# Side-chain substitutions in an antibody Fv against a penicillinase repressor

Our target is the penicillinase repressor from Amnibacterium: MVGRRAHGQLKTTVLTLLREADAPVTARMLLERWPAGDPVPAFTTVITVLTRLQQAGAVERIEGQEARFALRHVAGGVAAESMLAALFESADRGAALMSFAEQLDPRDLDLLRRAVGGPTP

Here is the starting Fv, with each chain numbered sequentially: VH: QVQLVQSGAEVKKPGASVKVSCKASGYTFTDHPMNWVRQAPRQGLEWMGMIFPSSGHARYAQKFKDRVTMTRDTSTSTVYMELSSLRSEDTAVYYCARGPSVDEPDIPLDYWGQGTLVTVSS VL: DIVMTQTPLSLSVTPGQPASISCRSSESVEDDGEDTELYWYLHKPGQPPQLLIYLASNRFSGVPDRFSGSGSGTDFTLKISRVEAEDVGVYYCMQDYHQPLTFGGGTKVEIK

Predicted complex (target, then binder):
Amino acid sequence: MVGRRAHGQLKTTVLTLLREADAPVTARMLLERWPAGDPVPAFTTVITVLTRLQQAGAVERIEGQEARFALRHVAGGVAAESMLAALFESADRGAALMSFAEQLDPRDLDLLRRAVGGPTP
Amino acid sequence: QVQLVQSGAEVKKPGASVKVSCKASGYTFTDHPMNWVRQAPRQGLEWMGMIFPSSGHARYAQKFKDRVTMTRDTSTSTVYMELSSLRSEDTAVYYCARGPSVDEPDIPLDYWGQGTLVTVSS
Amino acid sequence: DIVMTQTPLSLSVTPGQPASISCRSSESVEDDGEDTELYWYLHKPGQPPQLLIYLASNRFSGVPDRFSGSGSGTDFTLKISRVEAEDVGVYYCMQDYHQPLTFGGGTKVEIK
């Protein structure tokens, strides 16, 4: 569903915004950058989502005059290693990648597209 | 001890403006947004908007966005709410109330000012 | 805007008896099924509102354990197991899921 956030997608939107950012962002900046066409969450909701993502190890807090947040590199490392291992075991890596992308939830596919099109490390 | 102290009661004529202050103490002023909530006589509570003291950016309820301005002075840890083009239905008690921070994330509107009565009468 | 509907509008309670207040939201106030952005306040005459319950079911610091909150999705309840004289006032539910923040219409609790 394009242009409308269903209930239960707040985490995905926050993670997407953090991935799209070229630097760590404040909770206020997430509100300012919230996708057009989606209902704008309350500030409390953004903060509680960030807090839960931090507790789960997906997001890290960076101290400063105003606290900032970024994707935790290590939080994705074990999952990424598992996916790479499965890919390397494949007899046809191209077919495996295409099948994986075709089966992704549309929101996760958008995340993948942005990740491969983002800034190089 | 968190404390929010508001300016005193005001009496205004229709068409005037009012500016209410809220001085914060007992916490890091720039870590928490400040909300404004009002209550008209015999009515419920109504959120007007909020300001982020760190940046000075504000977000307003649609009902008020053309008439309300929120500002702050970080040197005095004070926020201000100005409501213009006053009408009799703007007669209310106006409260400031502290929002959550990234260190205290679960609890909005945990501490409130004492309230400021604004009376609009001709 | 998310509309918050409280029932009843008023309660007259014998001291020591339980009270129950209902709040319904026009939309779910759950963020991805993890936290419920629902709050309860008590507004006593001559005082600012005071927070009682946060995230639907957690008591705020200093709130007696006779107060309890429950519910999920769109249907929420505040219970007072034994009403005392100091509990008199108007109770409000509030959602902090979507802007604008909205309050219920209030429930006045009195001792008879």
């Amino acid at each position: 569903m394009v242009g409308r956030r269903a209930h239960g997608q707040l985490k995905t939107t926050v993670l997407t915004l953090l991935r799209e950012a070229d630097a760590p962002v404040t909770a206020r900046m997430l509100l300012e950058r919230w996708p057009a066409g989606d209902p704008v969450p309350a500030f409390t909701t953004v903060i509680t989502v960030l807090t839960r993502l931090q507790q789960a190890g997906a997001v890290e807090r960076i101290e400063g005059q105003e606290a900032r947040f970024a994707l935790r590199h290590v939080a994705g490392g074990v999952a990424a290693e598992s996916m790479l291992a499965a890919l390397f075991e494949s007899a046809d890596r191209g077919a495996a990648l295409m099948s994986f992308a075709e089966q992704l939830d549309p929101r996760d596919l958008d995340l993948l597209r942005r990740a491969v099109g983002g800034p190089t490390p | 001890q968190v404390q929010l102290v508001q300016s005193g009661a005001e009496v205004k004529k229709p068409g005037a403006s009012v500016k209410v202050s809220c001085k914060a103490s007992g916490y890091t002023f720039t870590d928490h947004p400040m909300n404004w909530v009002r209550q008209a006589p015999r009515q419920g509570l109504e959120w007007m908007g909020m300001i982020f003291p760190s940046s000075g950016h504000a977000r307003y309820a649609q009902k008020f966005k053309d008439r309300v301005t929120m500002t702050r002075d970080t040197s005095t840890s004070t926020v201000y709410m100005e409501l213009s083009s006053l009408r009799s239905e703007d007669t209310a008690v106006y409260y400031c109330a502290r929002g959550p921070s990234v260190d205290e994330p679960d609890i909005p509107l945990d501490y409130w000012g004492q309230g400021t009565l604004v009376t609009v009468s001709s | 805007d998310i509309v918050m509907t409280q029932t009843p509008l008023s309660l007259s309670v014998t001291p020591g008896q339980p009270a129950s207040i209902s709040c319904r939201s026009s939309e779910s106030v759950e963020d991805d099924g993890e936290d419920t952005e629902l709050y309860w306040y008590l507004h006593k005459p001559g005082q600012p509102p005071q927070l009682l319950i946060y995230l639907a079911s957690n008591r705020f610091s200093g709130v007696p354990d006779r107060f309890s909150g429950s519910g999920s999705g769109t249907d929420f309840t505040l219970k007072i197991s034994r009403v005392e004289a100091e509990d008199v006032g108007v109770y409000y539910c509030m959602q902090d899921y979507h802007q604008p923040l909205t309050f219920g219409g209030g429930t006045k609790v009195e001792i008879k």

All the structures and binding effects we discuss come from computation, not from experiment.

## Heavy H57F

We begin in CDR-H2 with heavy H57F, which gives a predicted gain. The histidine hydrogen-bonds to target E32, whereas the phenylalanine lies against target R28 and E32. Nearby, heavy R59 picks up a hydrogen bond to the backbone of target L31 and contact with target V40. Charged side chains have hydrocarbon stems, and these probably suit a broad, nonpolar ring. This variant becomes the running best.

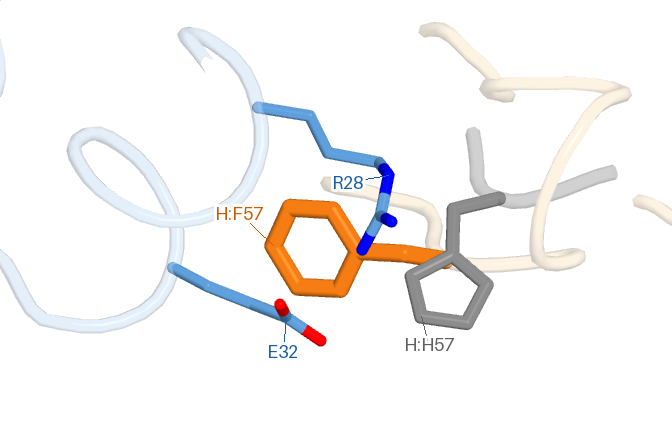
Heavy H57F beside target R28 and E32, with the old side chain gray, the new one orange and the target residues blue. Only one of the repeated predictions is pictured each time, with dashes for its possible hydrogen bonds; the discussion ignores those that don't recur across predictions.

## Heavy F57V

At the same position, heavy F57V brings a predicted loss. Valine no longer reaches target R28 and only grazes E32, and heavy R59 lets go of target L31 and V40. Being hydrophobic is apparently not enough here without reach, so we keep the phenylalanine.

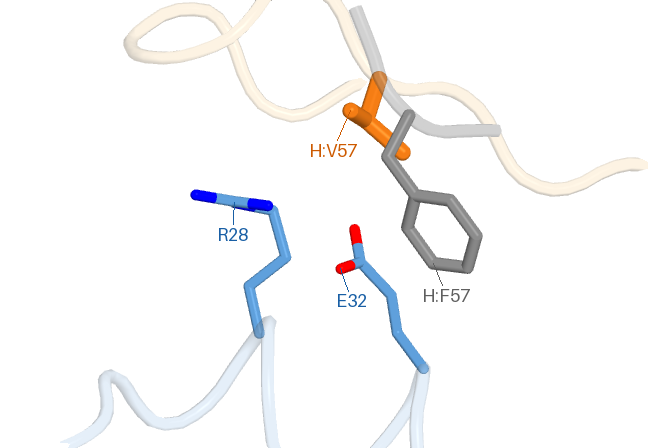
Heavy F57V with target R28 and E32.

## Light H98L

Over in CDR-L3, light H98L produces a large predicted gain. Both side chains rest on target P39, and elsewhere light E37 makes a hydrogen bond to target T48. Leucine may be a better partner for the nonpolar proline ring, since it has no polar atoms to pull out of water, but the contacts alone don't explain so large an effect. We carry it forward.

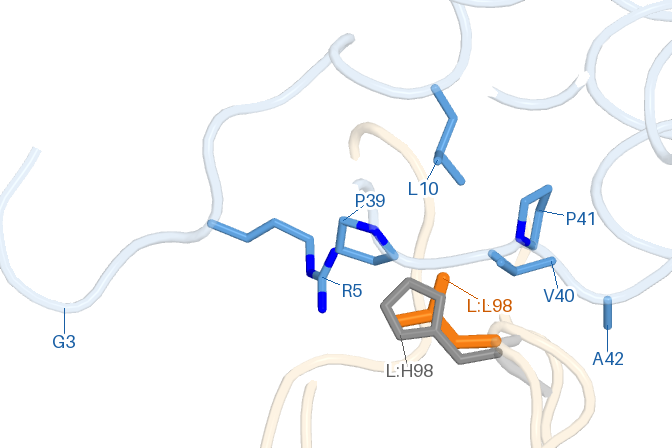
Light H98L among target residues including R5, L10 and P39.

## Light S28W

With light S28W, in CDR-L1, predicted binding stays about the same. The serine has no lasting contact with the target, and even tryptophan only brushes target R5. Some contacts shift elsewhere without a net benefit, and the running best stands.

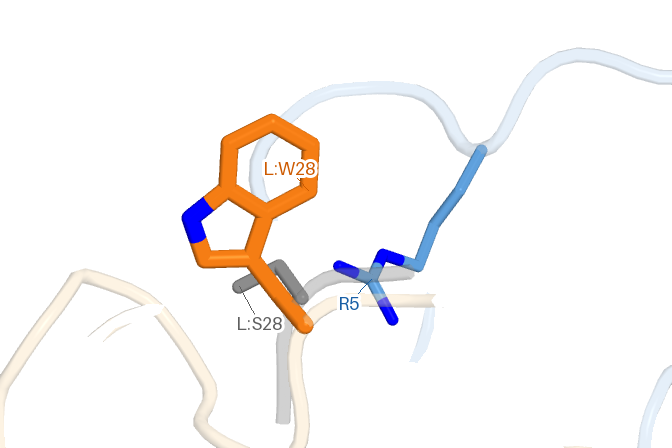
Light S28W near target R5.

## Heavy P108Q

Next comes heavy P108Q in CDR-H3, a predicted loss. Either residue just skims target T44, but the variant lacks the hydrogen bond from light E37 to target T48. Proline restricts the backbone, so it may contribute by holding the loop in shape. We retain it.

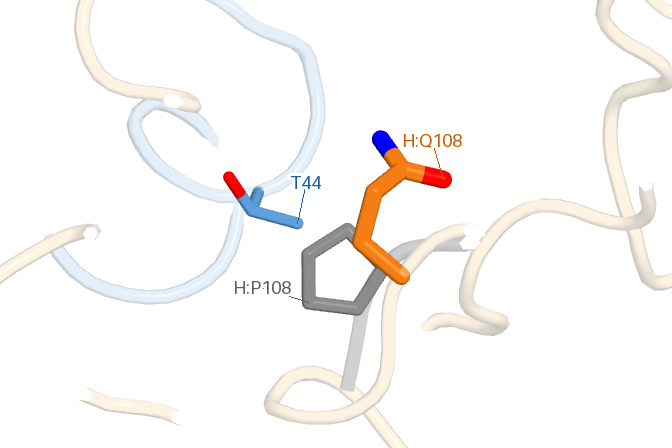
Heavy P108Q next to target T44.

## Light E27Y

Light E27Y leaves the prediction essentially unchanged. This CDR-L1 glutamate has no regular partner on the target, while tyrosine settles against target V2 and G3. Chain ends are often mobile, which may be why touching this one earns nothing. We set the substitution aside.

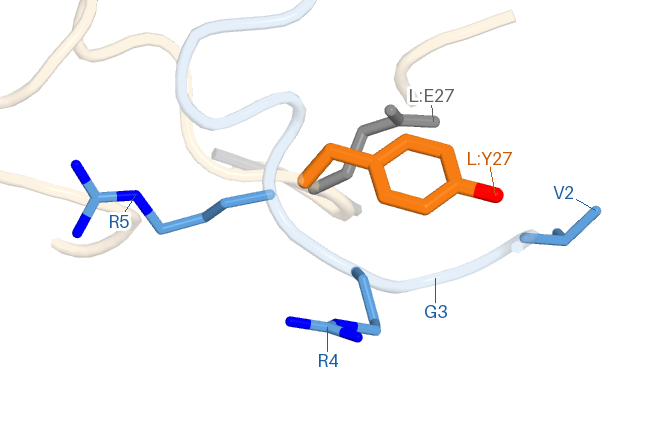
Light E27Y alongside target V2, G3, R4 and R5.

## Light E37L and light D96A

Now light E37L and light D96A arrive together, and the result is a predicted gain. In CDR-L1, position 37 trades a hydrogen bond to target T48 for packing against target T44 and T45. In CDR-L3, position 96 gives up its hydrogen bond to target T44, while its backbone still bonds to T45. Light Q99 also gains a hydrogen bond to the backbone of target P41.

Why might giving up side-chain hydrogen bonds help? Burying a carboxylate is costly, and neutral threonines may not repay that cost, whereas their methyl groups welcome nonpolar neighbours. We cannot divide the credit between the substitutions, and both enter the running best.

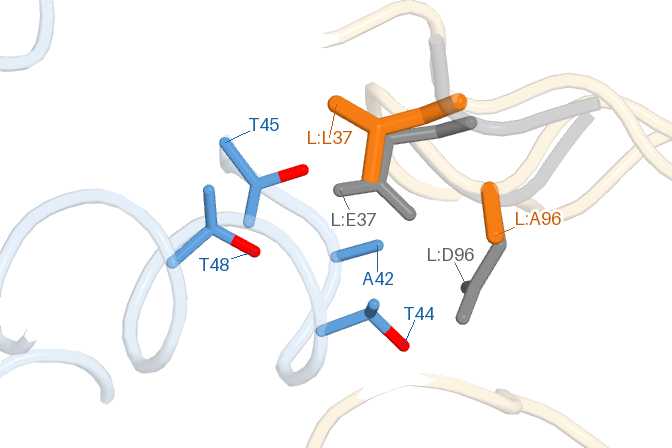
Light E37L and light D96A with target A42, T44, T45 and T48.

## Heavy A58T

Heavy A58T, in CDR-H2, makes no real difference to predicted binding. Neither residue engages the target consistently. Heavy M50 loses contact with target F43, at no evident cost, and we stay with alanine.

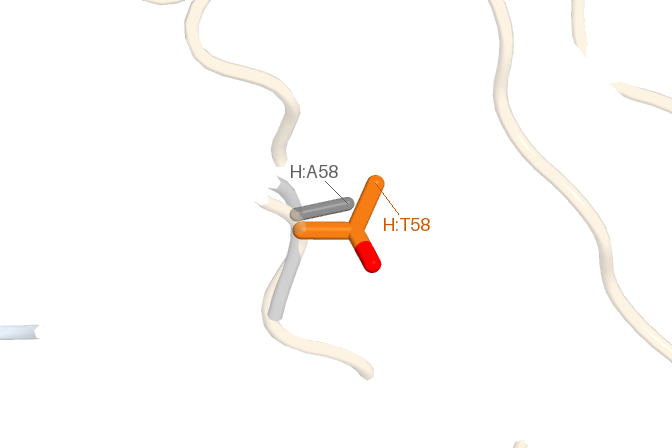
Heavy A58T, with no target residue near enough to show.

## Heavy F57E

For heavy F57E, we get a predicted loss. The ring, which in the running best covers target R28, L31 and E32, gives way to a negative charge close to E32. Lost packing and repulsion probably both contribute. Phenylalanine stays, having now outranked histidine, valine and glutamate.

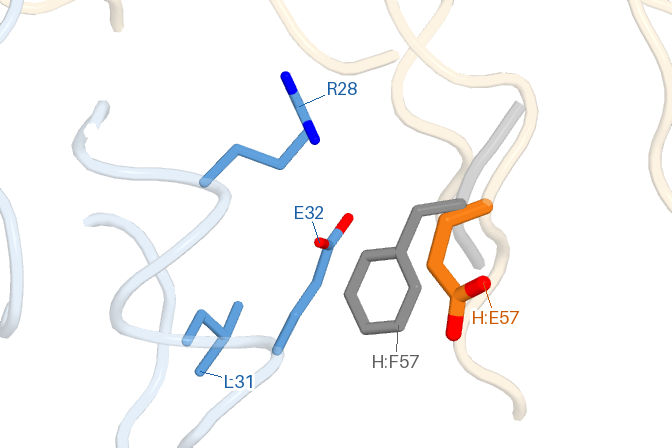
Heavy F57E facing target R28, L31 and E32.

## Light Q99E

Back in CDR-L3, light Q99E is predicted to be about neutral. Glutamate preserves both the packing and the backbone-to-backbone hydrogen bond with target V40. Lacking glutamine's amide donor, it drops the bond to the backbone of target P41, which suggests that bond is dispensable. The running best keeps glutamine.

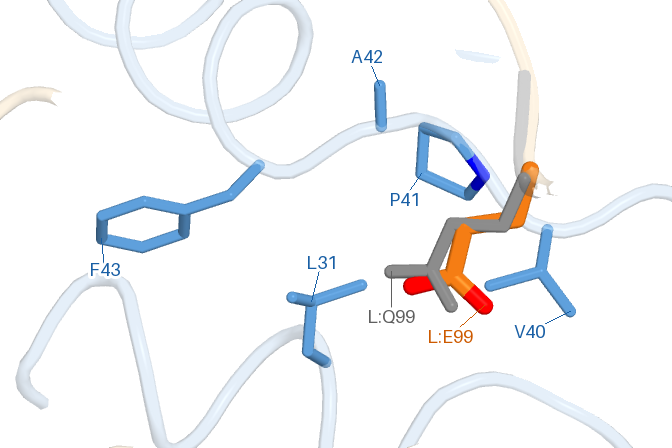
Light Q99E with target L31 and the stretch from V40 to F43.

## Heavy F52E and light Y97L

Combining heavy F52E with light Y97L leads to a large predicted loss. At heavy 52, in CDR-H2, glutamate still touches target R28, but it loses L31 and F43 and sits near the like charge of target E66. At light 97, leucine preserves the backbone hydrogen bonds to target A42 and T45, but its side chain meets target R5 instead of L10 and T45. Either substitution could be responsible, or both, and we take neither.

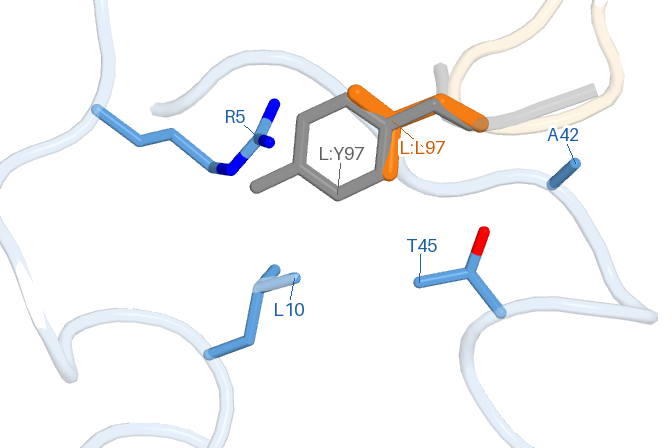
Light Y97L with target R5, L10, A42 and T45.

## Light A96V

Light A96V comes out as a predicted loss. The backbone hydrogen bond to target T45 survives, and valine adds contact with target T44, but light L37 no longer rests on T45. The branched side chain may crowd that leucine, so that new packing comes at a neighbour's expense. Alanine remains.

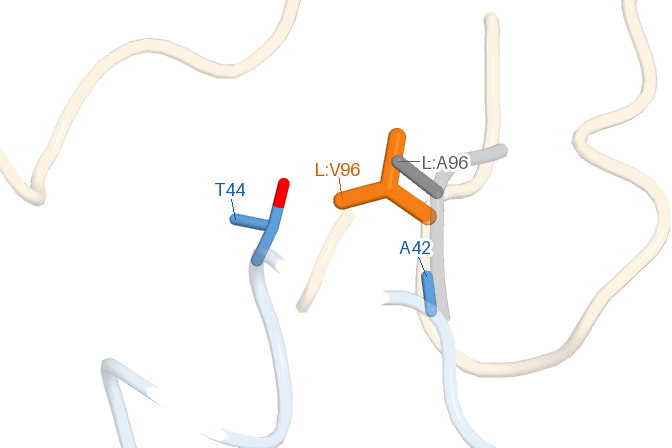
Light A96V beside target A42 and T44.

## Heavy M50L

When we try heavy M50L, the prediction hardly moves. This CDR-H2 methionine touches target F43, while leucine finds no stable contact. That particular contact seems to matter little, as the heavy A58T variant also suggests. We continue with methionine.

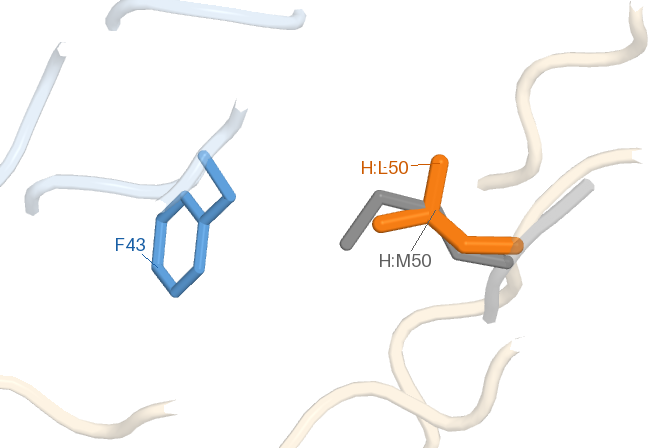
Heavy M50L near target F43.

## Heavy F52Y

Heavy F52Y causes a large predicted loss. Tyrosine still lies against target R28 and F43, and it even forms a hydrogen bond to target E66. However, its contact with target L31 is gone, as is that of heavy M50 with F43. My reading is that the extra hydroxyl shifts the ring or is costly to bury, though the contacts don't fully account for the size of the loss. We keep phenylalanine.

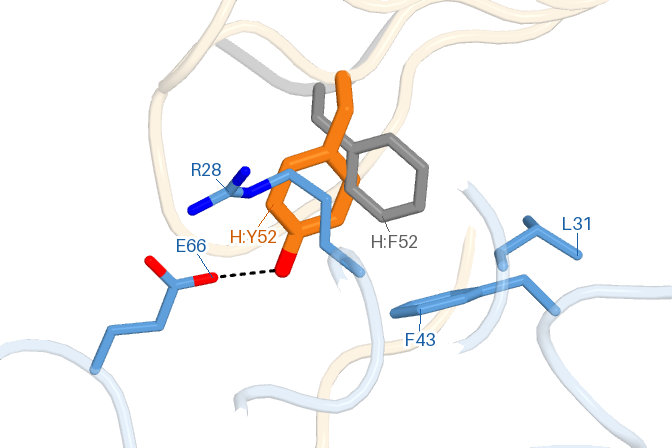
Heavy F52Y among target R28, L31, F43 and E66.

## Light Q99W

Light Q99W yields a predicted loss. Tryptophan maintains the packing and backbone pairing with target V40 and loses the hydrogen bond to target P41. But remember that glutamate loses that bond without penalty. A likelier explanation is bulk, since heavy R59 also comes away from target V40 here. Glutamine stays.

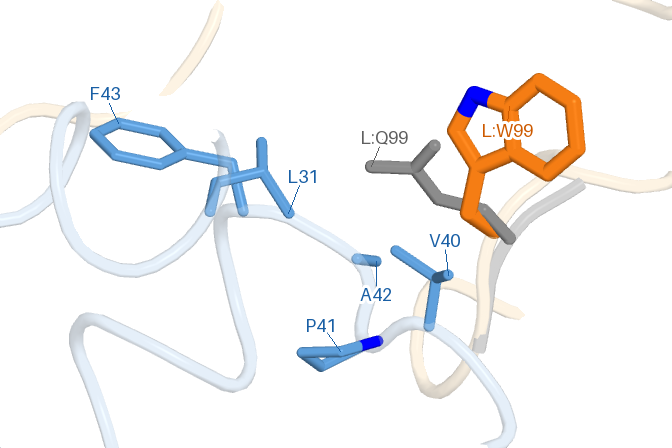
Light Q99W with target L31, V40, P41, A42 and F43.

## Light G33S

In CDR-L1, light G33S gives neither a predicted gain nor a loss. Glycine makes glancing contact with target H7, and serine has no persistent partner. The salt bridges from light D31 to target R52 and from light D32 to target K11 disappear, while heavy S55 gains a hydrogen bond to target E32. These changes may offset one another, or each may be worth little. The running best is unchanged.

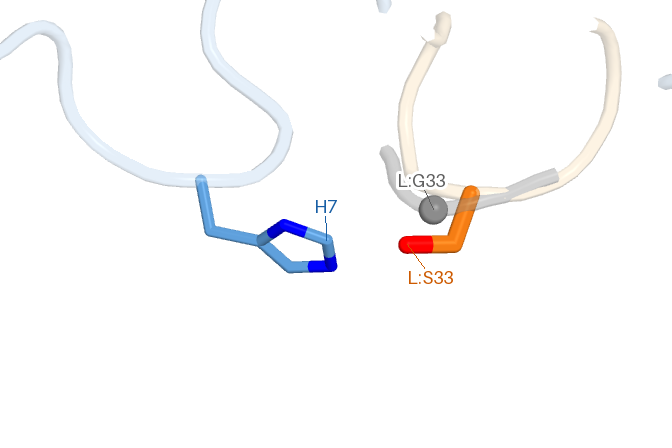
Light G33S next to target H7.

## Heavy H57F with light E37L, D96A and H98L

The best design overall carries these four substitutions. It shows a large predicted gain over the start, and its interface is modelled with confidence.

Here is its sequence: VH: QVQLVQSGAEVKKPGASVKVSCKASGYTFTDHPMNWVRQAPRQGLEWMGMIFPSSGFARYAQKFKDRVTMTRDTSTSTVYMELSSLRSEDTAVYYCARGPSVDEPDIPLDYWGQGTLVTVSS VL: DIVMTQTPLSLSVTPGQPASISCRSSESVEDDGEDTLLYWYLHKPGQPPQLLIYLASNRFSGVPDRFSGSGSGTDFTLKISRVEAEDVGVYYCMQAYLQPLTFGGGTKVEIK

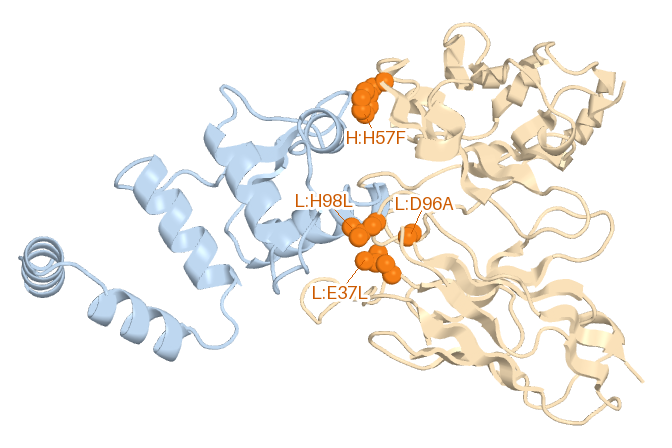
The whole final complex, with the target pale blue, the binder pale orange and the side chains that differ from the start as orange spheres.

So what does this target want from a binder? On the heavy chain, the predictions favor phenylalanine at both 52 and 57, together covering target R28, L31, E32 and F43. Heavy P33 and P100 also meet target F43, and proline is preferred to glutamine at heavy 108.

On the light chain, they favor leucine at 98 against target P39, and the pairing of leucine at 37 with a small alanine at 96 beside target T44 and T45. Light 96, 97 and 99 supply backbone hydrogen bonds, and light Y97 lies against target L10 and T45. Acidic CDR-L1 residues pair with target K11 and R52, and heavy D103 with target R61, although no variant tests those acids directly.

The predictions argue against glutamate or valine at heavy 57, even an added hydroxyl at heavy 52, and extra bulk at light 96 or 99. An acid at heavy 52 is suspect too, though it is never tested alone. Aromatics at the peripheral light 27 and 28 bring no predicted benefit. Overall, the models favor nonpolar side chains that fit their sites closely, even at the price of a side-chain hydrogen bond.